A minibinder against an integron gene cassette protein

A glutamate sits on one helix of this integron gene cassette protein, a negative charge beside a largely hydrophobic patch formed by two helices and a short loop. A 68-residue minibinder was modelled against that site and mutated step by step, each variant being compared with the running best. Every structure and binding effect described here was computed, and none was measured.

Target sequence: MPTIRIRMTGSREDADTLLTILHGIDGIEHVEEIDDETAYARDDSSSNELTDDNGSELFMIEVLAADRLHGDAVRAVTEVEASLLGAVVEFVDEF

Starting binder: QARYSAKRRAALRAARAAYRKRKDRNFFSVPIDENTLYFFRRLSPDTVRAIAVDDGETEHFVLDLRAQ

The binder laid a four-stranded sheet across the site. Its Arg41 and Arg49 paired with that glutamate, the target's Glu81, while its Phe27, Leu37, Phe39 and Ile51 covered the hydrophobic patch. All mutations below are in the binder.

The first step combined D33L and F39Y. Asp33, on the first strand, only grazed the target's Leu69, while Phe39, on the second, rested on the target's Ile21, Ile25 and Val77. The pair was computed to be unfavorable. Leu33 found no steady partner, and Tyr39 hydrogen-bonded to Glu81 but left Ile25. The hydroxyl may have drawn the ring out of its hydrophobic seat, though neither mutation was tested alone.

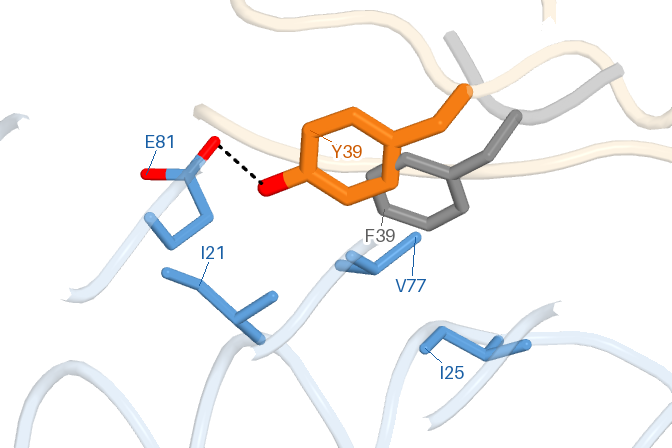
F39Y beside the target's Ile21, Ile25, Val77 and Glu81, with the old side chain gray, the new one orange and target residues blue. Throughout, dashed lines are the polar contacts of just the one model drawn; the text goes by what most predictions agree on, which may be fewer bonds.

S29A changed a first-strand serine that hydrogen-bonded to the backbone of the target's Asp26. The variant was predicted to bind more weakly. Alanine touched Ile25 but had no hydroxyl, and that small contact apparently could not replace the bond.

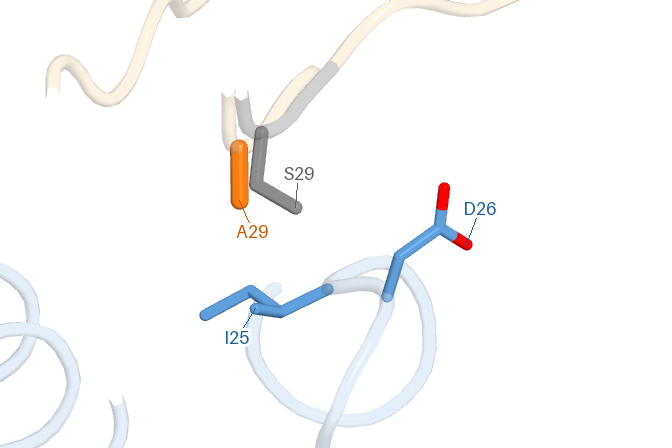
S29A with the target's Ile25 and Asp26.

S29T put threonine in place of the same hydrogen-bonding serine. This was predicted to be advantageous and became the running best. Thr29 kept the backbone bond and also lay against Asp26, so the extra methyl group probably improved the fit at no polar cost. Nearby, the binder's Arg41 reached the target's Ile21, and its Ile51 reached Ala76.

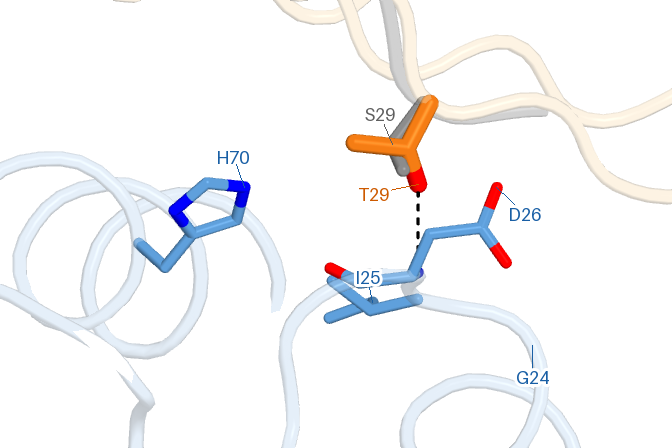
S29T with the target's Gly24, Ile25, Asp26 and His70.

I51Y replaced a third-strand isoleucine lying on the target's Ala76, Val77 and Val80. The variant was predicted to bind more tightly and was carried forward. Tyr51 covered the same residues and extended to Glu81, forming a hydrogen bond, while the binder's Val53 picked up Leu69. Tyrosine seems suited to this border, with a ring for the nonpolar surface and a hydroxyl for the carboxylate.

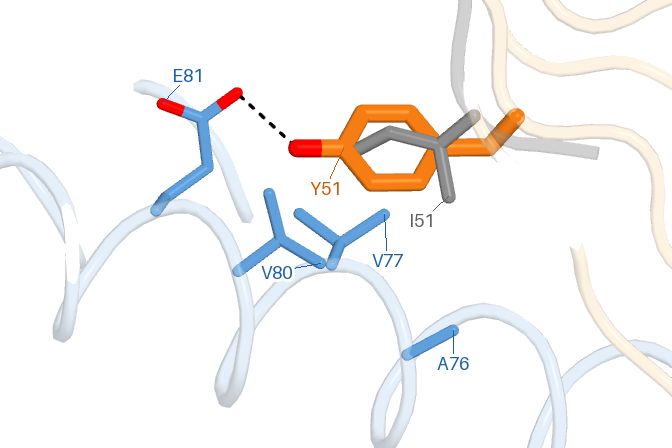
I51Y with the target's Ala76, Val77, Val80 and Glu81.

E34K and F39W came together. Glu34, in a loop, brushed the target's Leu69, and Phe39 now sat against Ile21, Gly24, Ile25 and Val77. The combination was predicted to be damaging. Lys34 stayed marginal, while Trp39 kept the old contacts and added a hydrogen bond to the Gly24 backbone. The contacts do not explain the loss, and either mutation could be responsible.

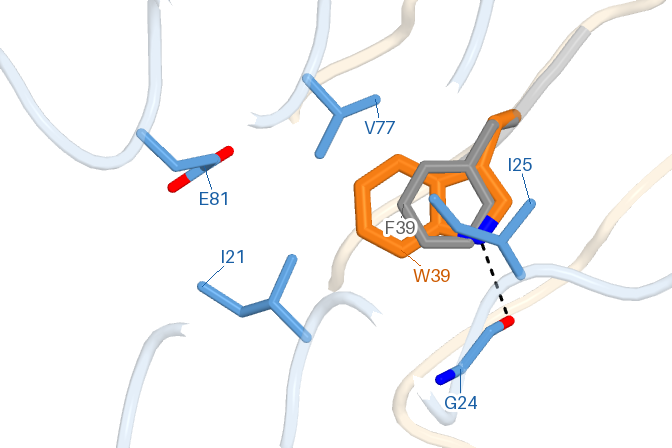
F39W with the target's Ile21, Gly24, Ile25, Val77 and Glu81.

R22E reversed the charge of a loop arginine that had paired with the target's Asp26 at the start but had no steady partner in the running best. It was predicted to be tolerated, without a gain, and was not kept. Glu22 made no lasting contact either, suggesting that the early salt bridge was dispensable.

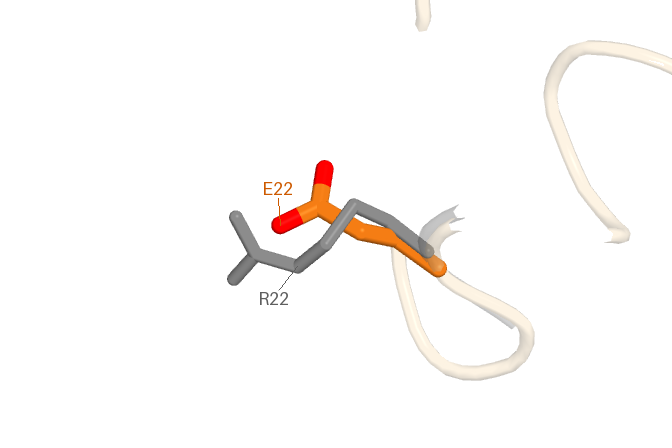
R22E, with no target residue near enough to draw.

R49K altered a third-strand arginine that formed a salt bridge with the target's Glu81 and leaned on Leu84. Weaker binding was predicted. Lys49 kept the charge but only skimmed Val80, Glu81 and Leu84. The longer reach and broad guanidinium group of arginine were probably needed to hold the carboxylate.

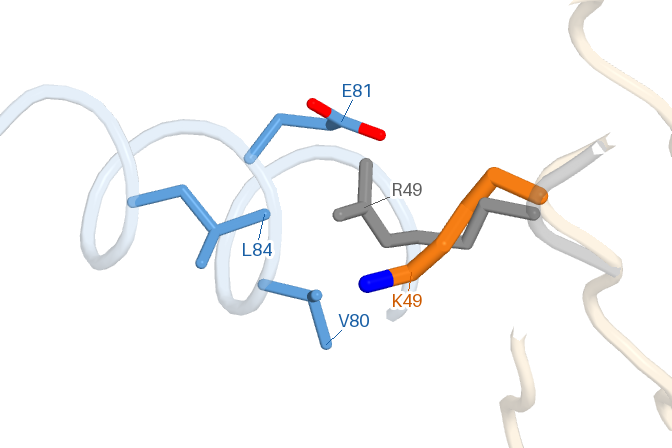
R49K with the target's Val80, Glu81 and Leu84.

E34P placed proline at the loop position where glutamate brushed the target's Leu69. The computed effect was neutral, and the running best stood. Pro34 remained at the fringe, and although the binder's Arg41 settled against Glu81, this brought no net benefit.

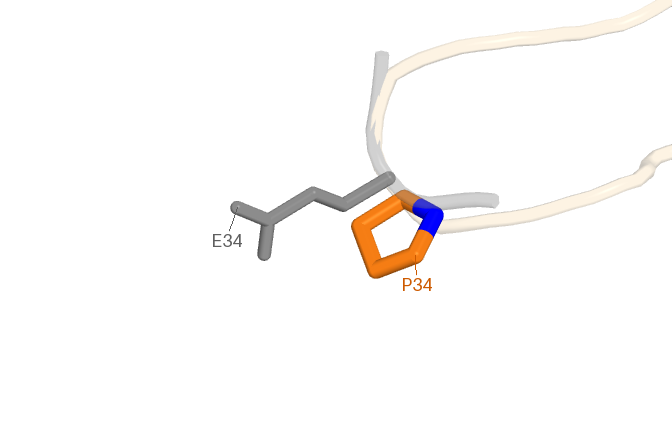
E34P, with no target residue close enough to show.

F39L removed the aromatic ring lying against the target's Ile21, Gly24, Ile25 and Val77. This was computed to be strongly unfavorable. Leu39 retained only Ile25 and Val77, and the binder's Phe27 lost Thr20. Hydrophobicity alone was apparently insufficient, with leucine too small to span the space between the helices.

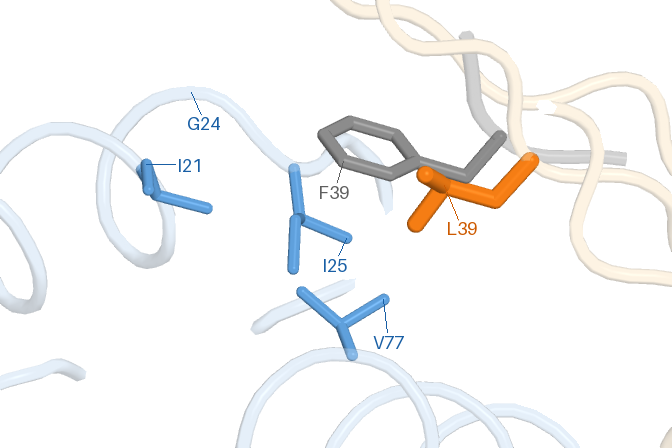
F39L with the target's Ile21, Gly24, Ile25 and Val77.

L37Y enlarged a second-strand leucine resting on the target's Leu69 and His70. The variant was predicted to bind more weakly. Tyr37 held only Leu69, and the binder shifted, its Phe27 leaving Thr20, Ile21 and Gly24 for Ile25 and Ala73. The binder's Arg25 paired with Asp26 in the new pose, but the ring probably did not fit the original one.

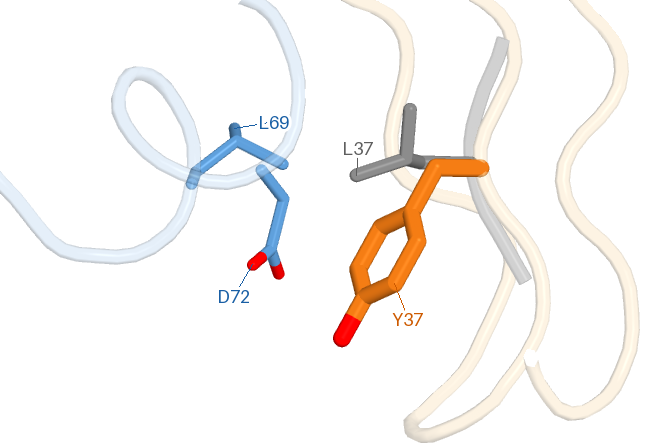
L37Y with the target's Leu69 and Asp72, the old binder laid onto the new pose.

L37V shortened the same leucine on Leu69 and His70. This too was computed to be unfavorable. Val37 kept Leu69 but fell short of His70, suggesting that the position needs leucine's particular length and shape.

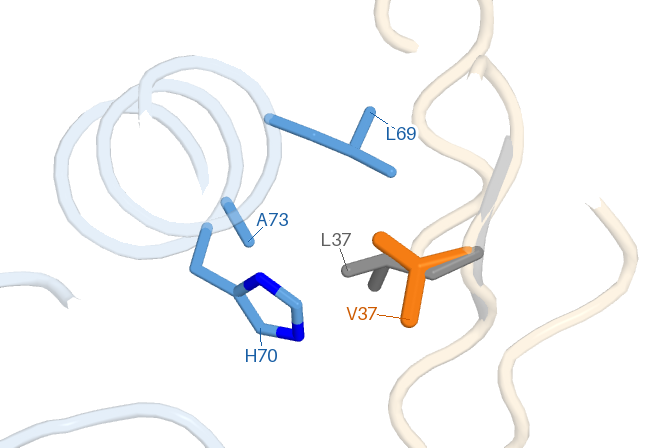
L37V with the target's Leu69, His70 and Ala73.

E34D trimmed the loop glutamate at the edge of the target's Leu69. The mutation was predicted to be tolerated and left the running best unchanged. Asp34 was just as peripheral, so its length probably mattered little.

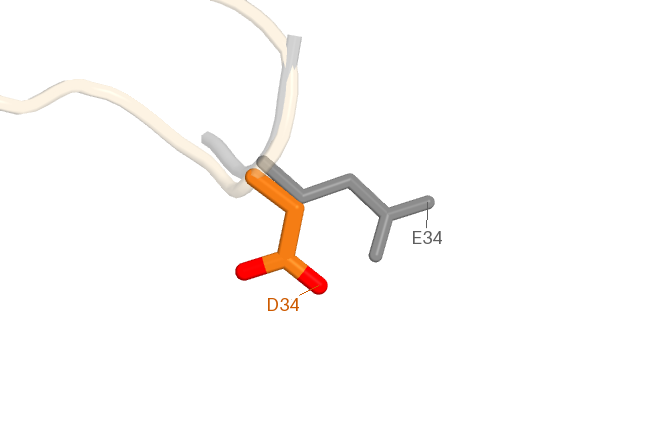
E34D, with no target residue within drawing range.

R8Q, in the binder's helix, was paired with A52V, on the third strand. Neither original residue had a steady hold on the target. Together they were predicted to be advantageous, and both entered the running best. The new residues also stayed clear of the target, and the only interface gain was the binder's Arg41 lying against Glu81, which had accompanied E34P without benefit. Valine favors strands and may have steadied the sheet, but the contacts do not explain the gain, and neither mutation can be credited alone.

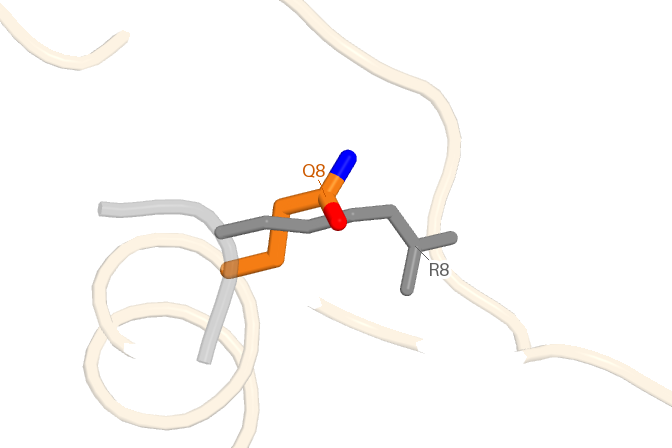
R8Q, with no target residue near enough to appear.

T29D and E34L changed the threonine bonded to the target's Asp26 backbone and the glutamate grazing Leu69. The variant was predicted to bind much more weakly. Asp29 kept a backbone hydrogen bond and touched Ile25, but brought its negative charge close to that of Asp26. Leu34 stayed marginal. Repulsion is the likelier cause, although this step did not isolate it.

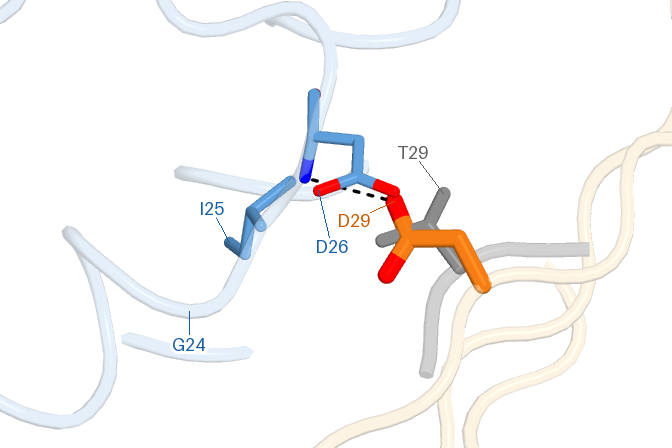
T29D with the target's Gly24, Ile25 and Asp26.

N35R was combined with R49K. Asn35, in a loop, made only slight contact with the target's Leu69, and Arg49 formed its salt bridge with Glu81. The result was computed to be unfavorable. Arg35 gained nothing, and Lys49 again lost the bridge, which may be enough to account for the outcome given the earlier result for R49K alone.

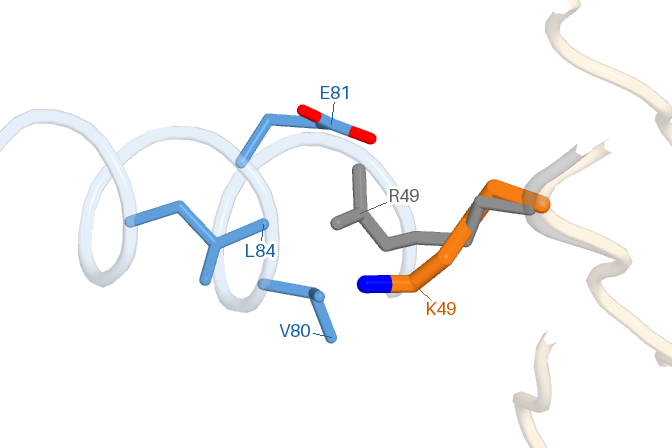
R49K with the target's Val80, Glu81 and Leu84.

F39R and Y51F altered both the ring against the target's Ile21, Gly24, Ile25 and Val77 and the tyrosine that covered Ala76, Val77 and Val80 and bonded to Glu81. The pair was predicted to be severely damaging. The binder could not be placed with confidence, so no new contacts can be described. A charge in the hydrophobic center and the loss of a hydroxyl could each have contributed.

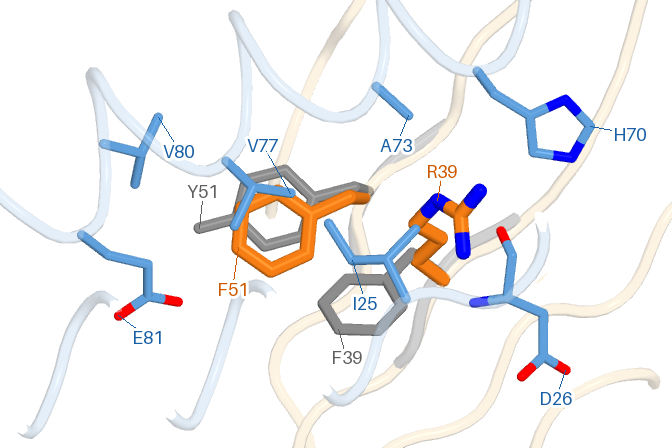
F39R and Y51F laid onto the earlier design's pose, with target residues including Ile25, Val77, Val80 and Glu81.

L37R introduced a charge where leucine lay on the target's Leu69, His70 and Ala73. The prediction was for weaker binding. Arg37 kept Leu69 and formed a salt bridge with Asp72, but the binder shifted and its Phe27 left Thr20, Ile21 and Gly24, much as with L37Y. The new ion pair apparently did not repay the disturbed packing.

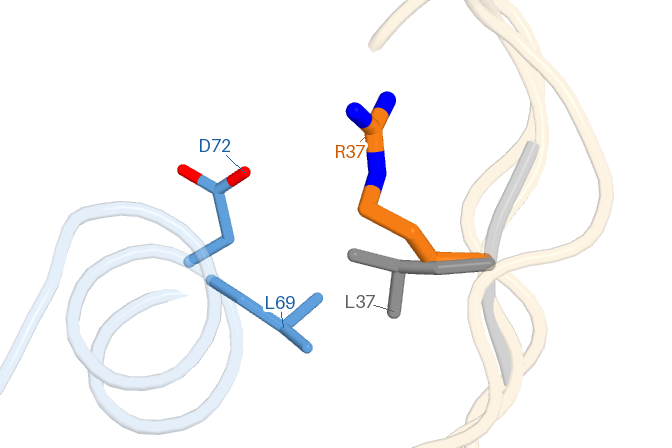
L37R with the target's Leu69 and Asp72, the old binder overlaid on the new pose.

N35V replaced the loop asparagine that skimmed the target's Leu69. It was computed to make essentially no difference and was not retained. Val35 came no closer to real packing, so its hydrophobic surface probably went unused.

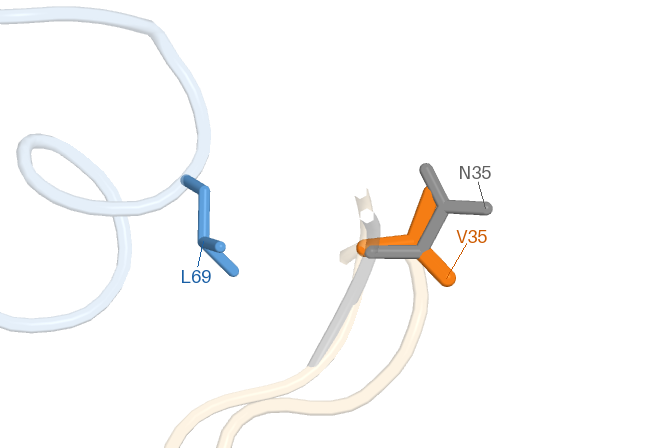
N35V with the target's Leu69.

F39N put a small amide in place of the ring against the target's Ile21, Gly24, Ile25 and Val77. Far weaker binding was predicted. Asn39 only brushed Ile25, Ala73 and Val77. The binder's Phe27 traded Thr20 for Ile25 and Val77, and its Tyr51 lost Ala76, as though the interface had rearranged around an unfilled space.

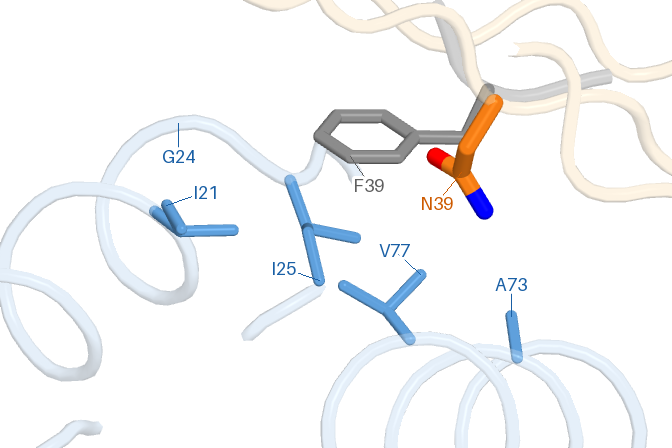
F39N with the target's Ile21, Gly24, Ile25, Ala73 and Val77.

The best design overall carried R8Q, S29T, I51Y and A52V. It was predicted to bind far more tightly than the starting binder, with a confidently modelled interface.

Final binder: QARYSAKQRAALRAARAAYRKRKDRNFFTVPIDENTLYFFRRLSPDTVRAYVVDDGETEHFVLDLRAQ

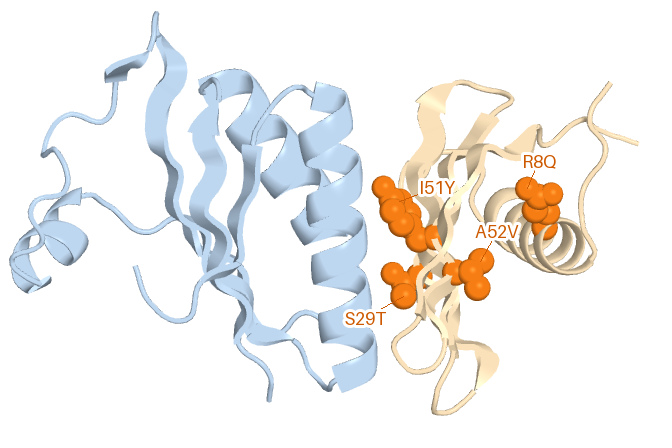
The final complex, with the target pale blue, the binder pale orange and the side chains that differ from the start as orange spheres.

For this target, the predictions favor a closely fitted hydrophobic center with polar bonds at its rim. The binder needs phenylalanine at 39, against the target's Ile21, Gly24, Ile25 and Val77, and leucine at 37, against Leu69, His70 and Ala73. Threonine at 29 suits the Asp26 backbone, while tyrosine at 51 and arginine at 49 engage Glu81. The binder's Phe27, Arg41, Val53, Thr58 and His60 complete the interface but were never varied, and positions 22, 34 and 35 appear permissive.

The predictions argue against smaller side chains at 39, and larger aromatics there showed no advantage in the pairs tried. They also disfavor shorter or bulkier residues at 37, lysine at 49, loss of the hydroxyl at 29 and, probably, a negative charge beside the target's Asp26. They favor a new polar bond where the hydrophobic packing beneath it stays intact.